Side-chain requirements of a nanobody directed at a spore coat protein U domain

A loop proline, flanked by a leucine and a lysine from nearby strands, gave a nonpolar patch to an otherwise largely polar site on the target, a spore coat protein U domain-containing protein from Gammaproteobacteria. The binder was a nanobody of 121 residues. All structures described here were modelled, and every effect on binding was a prediction drawn from them rather than a measurement.

Target sequence: MNKQILKSTLIAAAGLLFANSAMAETATTTFNVTATVLNSCNVTATDLAFGDYDPTAGNVDSTSTITTTCTAGTNYSIALGQGQNTNRQMKHASGPELLDYELYQPDGYTTVWGDVGGATVAQTSTTGVPVNYIVNGRVTGGQYVTAGAYSDEVLVTVTY

Starting nanobody: QVQLQESGGGLVQPGGSLRLSCAASGFTFSSYSMSWVRQAPGEGREWVSVITSNGLKSYYVDSVKGRFTIARDNVKNTLYLLMDSLKSDDTAVYYCAKRDRGSGDAPKEYWGQGTQVTVSS

Co-folded model of the target and the binder:
């Protein structure tokens, strides 16, 4: 019967051992923190310079770069305007002459880059990093206009 | 076939006025910029004025600014040049001109027969 009494003493000693443990009580709550990221785009472009144009030497091609930076998941389209003279025509610096040019999508010289409908370049931003788009420009040969400097200004519009 | 027919020339005194017309046919007139070009006897051709296809922009050689007005009527397919304050230096044959812009083609110029303007000194 002596080992069974020791069992009773062990129960009391075990109770005292656990009575020395401190229990910390905690109460918790939460609050929500929220934000909404808007669809947003920035755009930049480089100048397109054709350089010297000799009407006897055929077409002159040159490029510029459009760079878009849009929030990830943003759908957007890029339109190029018709310039200041309606039909993509550069104006002589000092005289009444117009020199025809055209702008094409990054597919080389296949698809005209326009300002409406299916003629625009459409994309979805996947990662939010800058994306470059080549503008392919062409002045066709055989335009016997007055010599001198010609220029135009093209509006780039990103719609998102 | 492109056809351009100028009219309205004549003999005027210095300071006088004339209105030139150009009847256009054989192409979609409203799709093209149009020009007036003049050639005096023994001289090269001089581009006088250009008007954009929609008529909203016009440009002139310096010697005619403030005296000449280019206009177009895209319903009647007609180009105009209103010439005021005419000078003897304006004496020339005046031509209506169109450039062929055709996709992928080299541009061509088309000219009418011309109309004579003579300013007596």
């Amino acid at each position: 019967m002596n080992k069974q009494i020791l069992k009773s003493t062990l129960i009391a000693a075990a109770g005292l051992l656990f009575a020395n443990s401190a229990m910390a009580e905690t109460a918790t709550t939460t609050f929500n923190v929220t934000a909404t990221v808007l669809n947003s785009c920035n755009v930049t472009a480089t100048d397109l310079a054709f350089g010297d144009y000799d009407p006897t030497a055929g077409n002159v091609d040159s490029t510029s770069t459009i760079t878009t930076t849009c929030t990830a998941g943003t759908n957007y389209s890029i339109a190029l305007g018709q310039g200041q003279n309606t039909n993509r025509q550069m104006k002589h610096a000092s005289g009444p002459e117009l020199l025809d040019y055209e702008l094409y999508q990054p597919d080389g010289y296949t698809t005209v880059w326009g300002d409406v409908g299916g003629a625009t370049v459409a994309q979805t931003s996947t990662t939010g990093v800058p994306v470059n788009y080549i503008v392919n420009g062409r002045v066709t040969g055989g335009q016997y206009v007055t010599a001198g400097a010609y220029s135009d200004e093209v509006l780039v519009t990103v719609t998102y | 076939q492109v056809q351009l027919q100028e009219s309205g020339g004549g003999l005027v005194q210095p300071g006088g006025s004339l209105r030139l017309s150009c009847a256009a046919s054989g192409f979609t007139f409203s799709s093209y910029s149009m020009s007036w070009v003049r050639q005096a006897p023994g001289e090269g051709r001089e581009w006088v004025s250009v008007i954009t296809s929609n008529g909203l922009k016009s440009y002139y050689v310096d010697s005619v600014k403030g005296r000449f007005t280019i206009a177009r009527d895209n319903v009647k397919n007609t180009l105009y040049l209103l010439m005021d304050s005419l000078k003897s230096d304006d004496t020339a044959v005046y031509y209506c001109a169109k450039r062929d812009r055709g996709s992928g083609d080299a541009p061509k110029e088309y000219w009418g027969q011309g109309t004579q303007v003579t300013v007596s000194s």

Residues were numbered sequentially along each chain, without an antibody numbering scheme. Every change was made to the nanobody, and each trial was compared with the working design, the best obtained up to that point.

Trial 1. Val50Trp and Tyr59Arg were made together in CDR2. Both original residues lay against the target's Pro96 and Leu98, and Tyr59 also touched Lys91 and hydrogen-bonded to Asn85. With these changes, predicted binding came out far weaker than for the starting design. No reliable pose was found. Crowding by tryptophan or loss of the tyrosine ring could each have spoiled the fit over the proline.

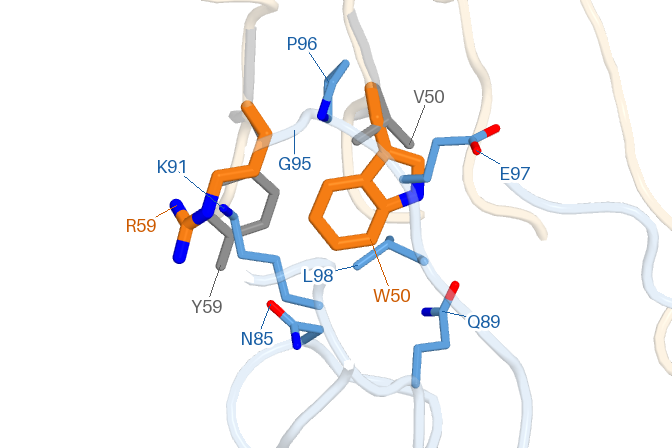
Val50Trp and Tyr59Arg, with old side chains in gray, new ones in orange, and target residues including Asn85, Pro96 and Leu98 in blue. Throughout, dashed lines are the polar contacts of just the one model drawn; the text counts only contacts that most of the models share.

Trial 2. Tyr59His alone replaced the ring that covered the target's Asn85, Lys91, Pro96 and Leu98. This variant was predicted to bind much less tightly than the working design, and its position on the target was uncertain. Histidine, though aromatic, is shorter and more polar, and probably could not both cover the patch and reach Asn85.

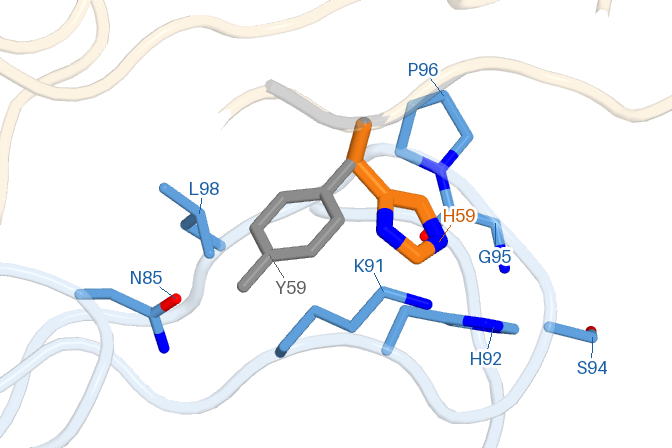
Tyr59His beside the target's Asn85, Lys91, Pro96 and Leu98.

Trial 3. Tyr59Thr, at the proline patch, was combined with Arg101Lys in CDR3. Arg101 formed salt bridges with the target's Asp100 and Glu102 and hydrogen bonds to the backbone of its Asn87 and Tyr101. The pair amounted to a large downgrade in predicted binding, with no dependable pose. Lysine preserved the charge, so the lost ring, the lost guanidinium group or both may have been responsible.

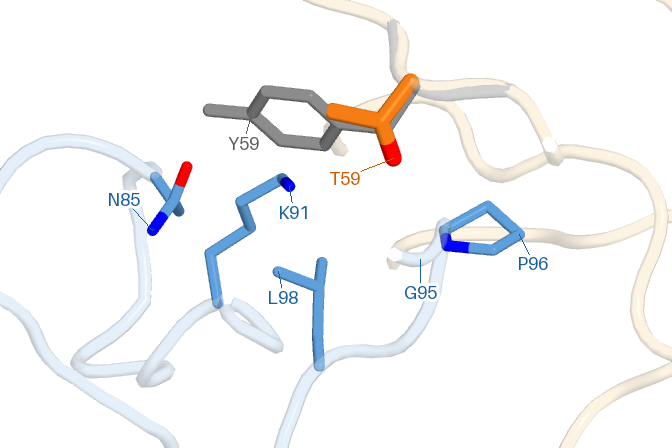
Tyr59Thr with the target's Asn85, Lys91, Pro96 and Leu98.

Trial 4. Ser53Leu and Tyr59Leu replaced residues that hydrogen-bonded to the target's Asn87 and Asn85, respectively. With both leucines, computed binding came out far weaker, and the complex was poorly defined. A leucine side chain can pack but cannot form hydrogen bonds, which plausibly made it a poor partner for this polar loop.

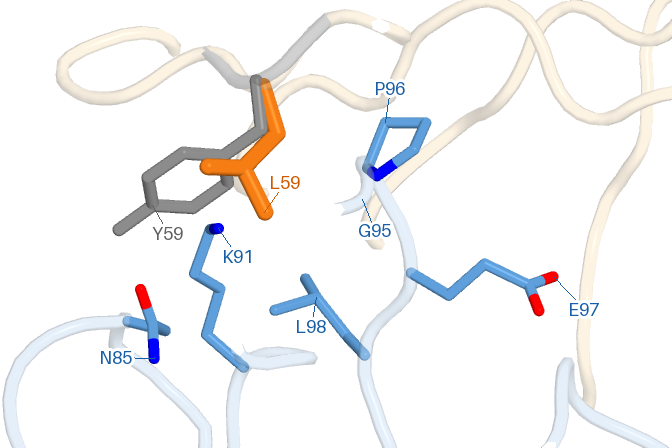
Tyr59Leu near the target's Asn85, Pro96 and Leu98.

Trial 5. Tyr59Trp enlarged the ring over the target's Pro96, while Arg101Asn removed the charge paired with its Asp100 and Glu102. The variant was expected to bind far less tightly than the working design and could not be placed reliably. The lost salt bridges offered one explanation, although the bulk of tryptophan may also have mattered.

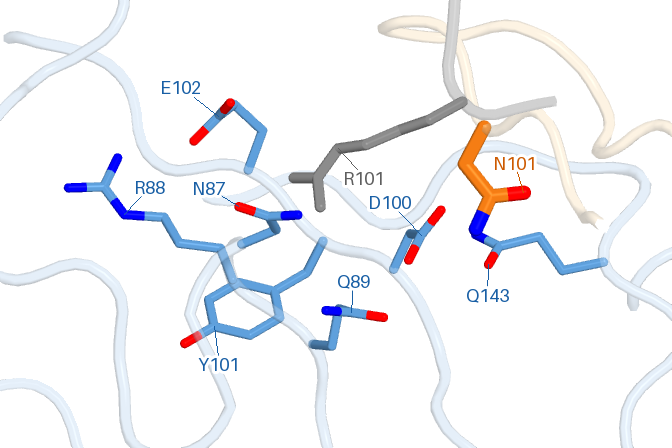
Arg101Asn among the target's Asn87, Asp100 and Glu102.

Trial 6. Lys57Glu and Tyr59Asp put acids in place of a lysine bonded to the backbone of the target's Gln84 and the tyrosine on the proline patch. The modelled result was a severe downgrade, without a settled binding mode. Glutamate cannot donate a hydrogen bond as lysine does, and aspartate offers little nonpolar surface, so both contacts were probably compromised.

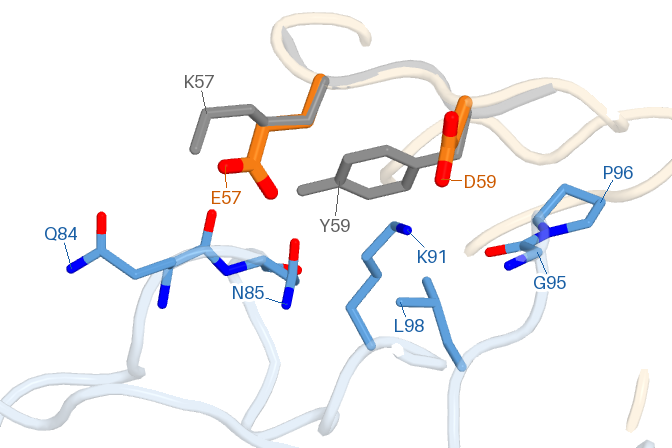
Lys57Glu and Tyr59Asp with the target's Gln84, Asn85, Lys91 and Pro96.

Trial 7. Arg99Ile and Arg101Tyr replaced the CDR3 arginines, the first paired with the target's Glu97 and the second with its Asp100 and Glu102. With these changes, predicted binding came out far weaker. No trustworthy pose emerged, possibly because this acidic stretch of the target had lost its positive partners.

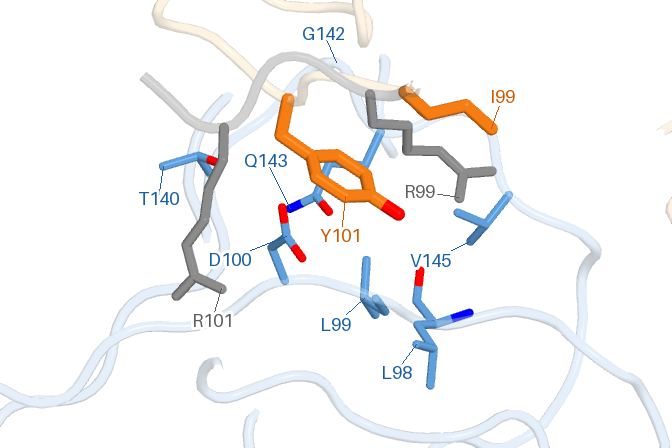
Arg99Ile and Arg101Tyr near the target's Leu98, Asp100 and Gln143.

Trial 8. Asn54Asp in CDR2 accompanied Gly102Ala in CDR3. Asn54 touched and hydrogen-bonded to the target's Thr86, whereas Gly102 had no persistent contact. The variant was predicted to bind more tightly and became the working design. Asp54 kept the contacts with Thr86, while Ala102 hydrogen-bonded through its backbone to the target's Asp100 and Thr140 and rested against both and Gln143. The binder's Arg99 lost its salt bridge to Glu97 and now bonded to the backbone of the target's Leu98, and Arg101 was centred on Asp100. Alanine may have steadied the loop while adding a little packing surface, but neither change was tested alone.

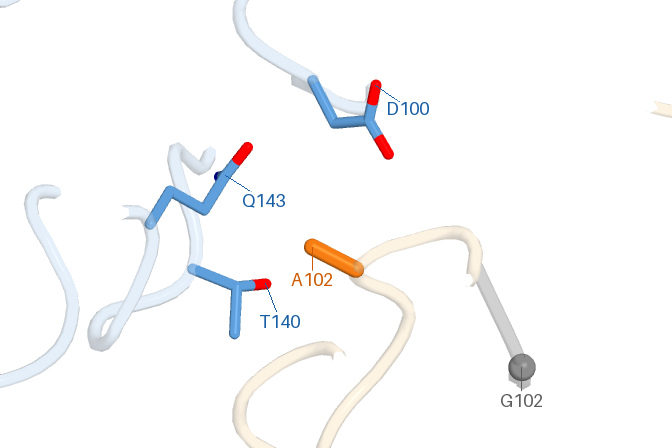
Gly102Ala with the target's Asp100, Thr140 and Gln143.

Trial 9. Asp54Glu lengthened the side chain bonded to the target's Thr86, and Arg101Asp reversed the charge facing its Asp100. Together they were a large downgrade to computed binding and left the pose unresolved. Repulsion between the aspartates seemed a likely cause, though the longer glutamate could have contributed.

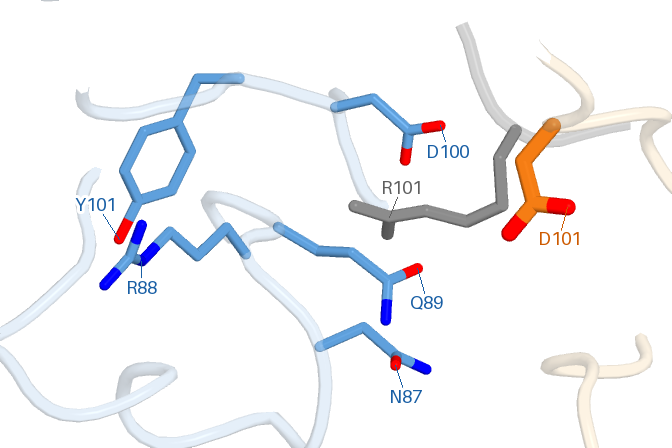
Arg101Asp near the target's Asn87, Arg88 and Asp100.

Trial 10. Arg101Leu alone replaced the arginine that lay against the target's Asp100 and formed a salt bridge with it. With leucine, predicted binding came out far weaker, and no credible complex was obtained. This single change suggested that nonpolar bulk could not substitute for the charge, reach and hydrogen bonding of arginine.

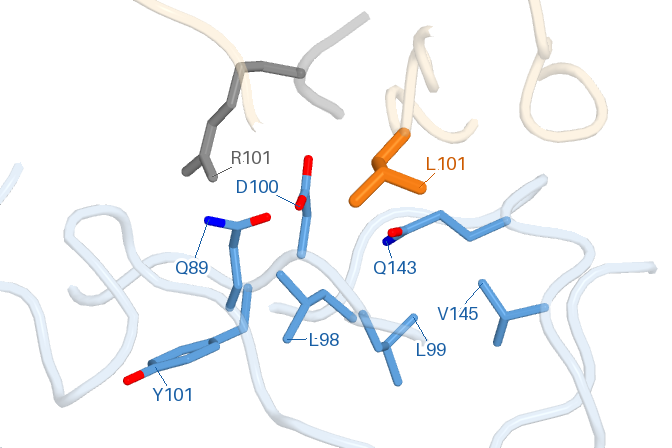
Arg101Leu beside the target's Gln89, Leu98 and Asp100.

Trial 11. Tyr59Arg and Arg99Ser replaced the ring on the proline patch and the side chain bonded to the backbone of the target's Leu98. The variant was modelled as binding much less tightly, with its placement in doubt. Losing the tyrosine could have sufficed, so little could be inferred about Arg99.

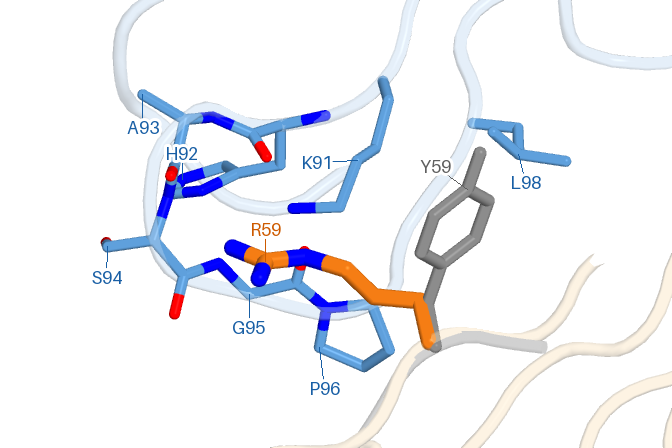
Tyr59Arg with the target's Lys91, Pro96 and Leu98.

Trial 12. Thr52Asn altered a CDR2 residue that sat against the target's Asn85. The change was a major downgrade in predicted binding and yielded no reliable pose. Threonine's compact, branched side chain may have supplied close packing that the more polar amide could not reproduce.

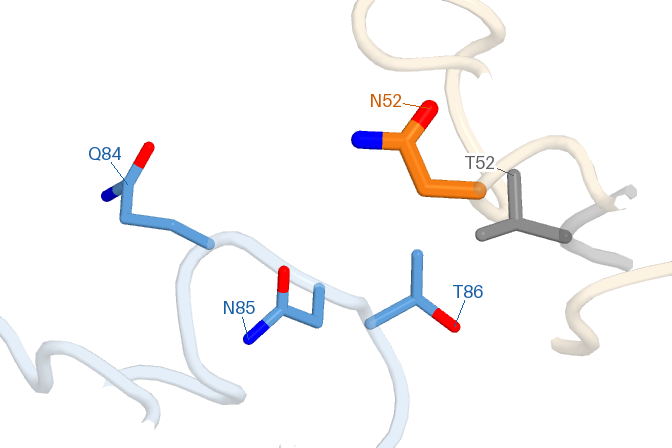
Thr52Asn beside the target's Gln84, Asn85 and Thr86.

Trial 13. Tyr59Ser kept a hydroxyl group but removed the ring that touched the target's Asn85, Lys91, Pro96 and Leu98. With serine, computed binding came out far weaker, and the interface could not be defined. A hydroxyl so close to the backbone presumably fell short of Asn85 and left the patch uncovered.

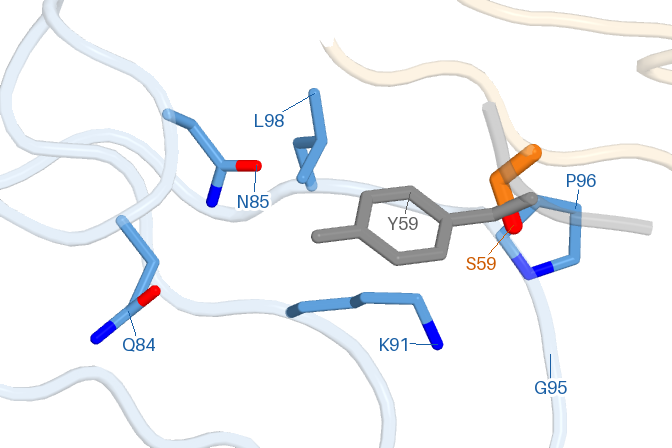
Tyr59Ser with the target's Asn85, Lys91, Pro96 and Leu98.

Trial 14. Ala102Leu and Ala106Val enlarged two CDR3 residues. Ala102 engaged the target's Asp100, Thr140 and Gln143, while Ala106 only grazed its Gly141 and Gly142. The variant was predicted to bind less tightly than the working design. Leu102 held no lasting contact, and Val106 merely brushed the target from Thr140 to Gly142. New packing of the binder's Lys57 on Gln84 and Arg101 on Arg88 did not compensate. Leucine was probably too large to let the backbone approach as it had with alanine, although its effect was not isolated.

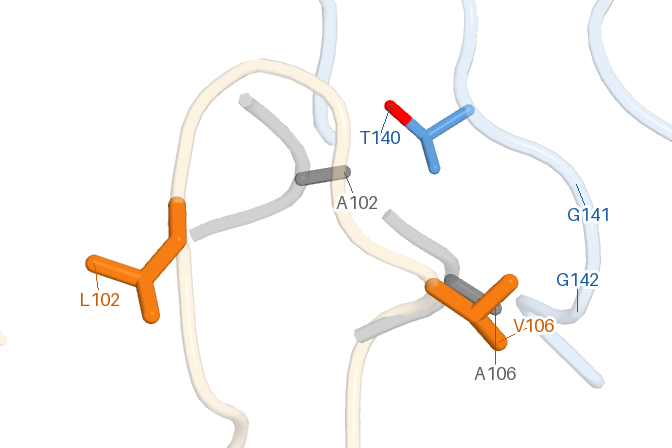
Ala102Leu and Ala106Val near the target's Thr140, Gly141 and Gly142.

Trial 15. Thr52Arg and Pro107Phe replaced residues resting on the target's Asn85 and Gln143, respectively. The pair was a steep downgrade to modelled binding, and no pose could be trusted. Arginine may have overfilled a tight space, or removing the proline may have altered the shape of CDR3.

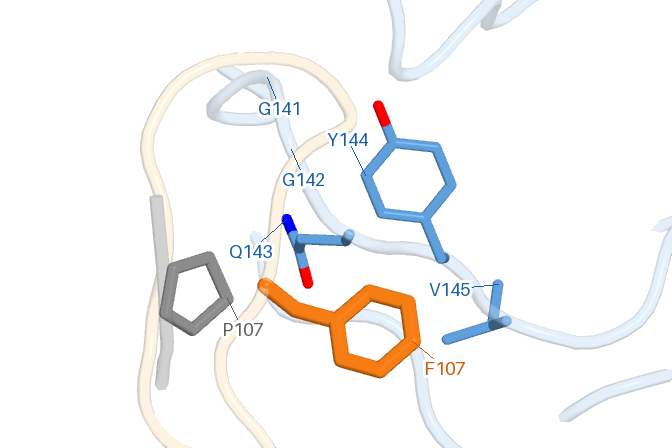
Pro107Phe with the target's Gly142, Gln143 and Tyr144.

Trial 16. Ser53Tyr enlarged the residue bonded to the target's Asn87, and Tyr59Gln replaced the ring spanning its Asn85 and the proline patch. With these changes, predicted binding came out far weaker, and the orientation of the nanobody was unclear. Glutamine can form hydrogen bonds but probably lacked the necessary packing surface, and crowding at position 53 was also possible.

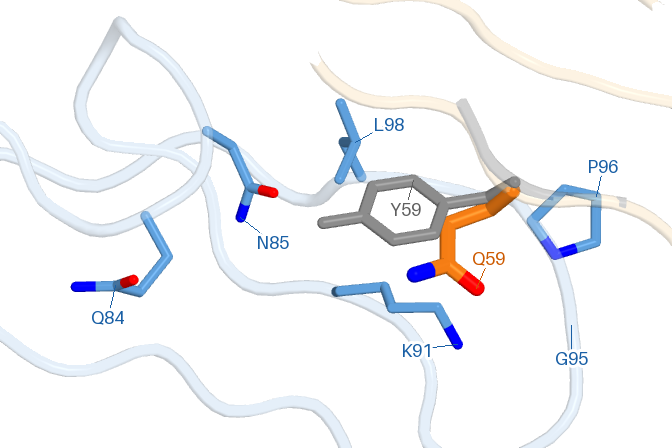
Tyr59Gln near the target's Asn85, Lys91, Pro96 and Leu98.

Trial 17. Thr52Val and Ser103Thr changed one residue lying against the target's Asn85 and another that only skimmed its Thr140. The variant was predicted to bind more tightly, and both changes were carried forward. Val52 touched the target's Thr86 as well as Asn85, Thr103 remained marginal, and the binder's Pro107 gained contact with the target's Gly142. Valine keeps the branched shape of threonine, unlike asparagine or arginine, and its additional methyl group may have improved packing. An effect of Thr103 on the loop could not be excluded.

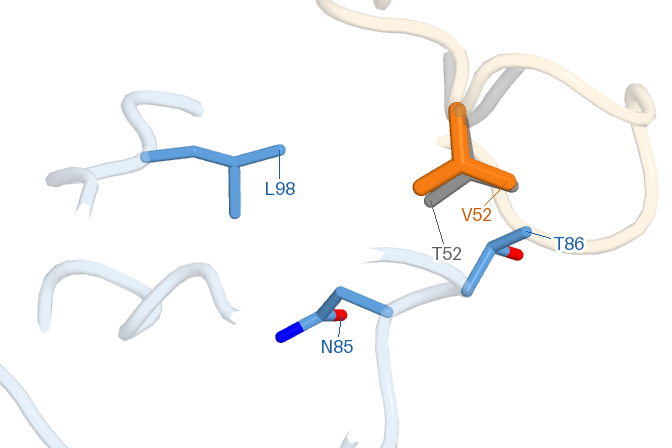
Thr52Val with the target's Asn85, Thr86 and Leu98.

Trial 18. Gly104His added a side chain at a CDR3 position in only glancing contact with the target's Thr140. The change was an upgrade to predicted binding and was retained. His104 still scarcely reached Thr140, and the binder's Pro107 lost its contact with the target's Gly142, so the contacts did not explain the gain.

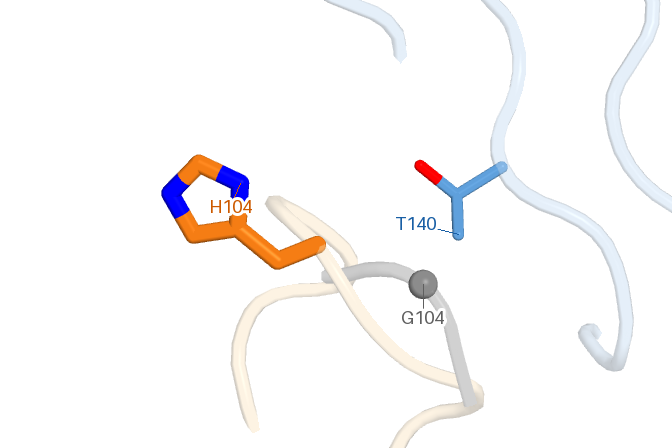
Gly104His beside the target's Thr140.

The design from trial 18 was the best overall. It carried Thr52Val, Asn54Asp, Gly102Ala, Ser103Thr and Gly104His, its interface was modelled with confidence, and its predicted binding was far stronger than that of the starting nanobody.

Final nanobody: QVQLQESGGGLVQPGGSLRLSCAASGFTFSSYSMSWVRQAPGEGREWVSVIVSDGLKSYYVDSVKGRFTIARDNVKNTLYLLMDSLKSDDTAVYYCAKRDRATHDAPKEYWGQGTQVTVSS

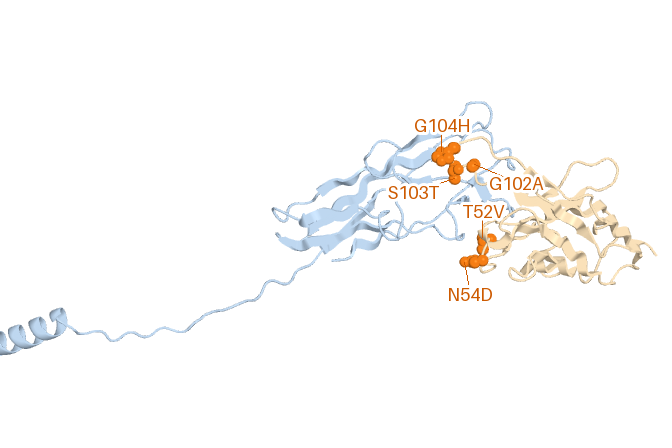
The whole final complex, with the target in pale blue, the binder in pale orange, and side chains that differ from the start as orange spheres.

The predictions favored a binder that covered the target's Pro96 and Leu98 with Val50 and Tyr59, the tyrosine also hydrogen-bonding to Asn85. Every variant lacking this tyrosine fared far worse, although only histidine and serine were tested alone. Along the target's polar stretch from Gln84 to Gln89, the favored binder placed a compact, branched residue at position 52 and offered hydrogen bonds through Ser33, Ser53, Asp54 and Lys57.

In CDR3, the predictions favored arginine at position 101 against the target's Asp100, and alanine at 102, small enough for its backbone to reach Asp100 and Thr140. The binder's Arg99 and Pro107 supplied contacts whose separate value was not established, and histidine was preferred to glycine at 104 for no evident structural reason. The changes to avoid were replacement of Tyr59, loss of the arginine at 101 and a longer polar side chain at 52, together with, less certainly, added bulk at 102.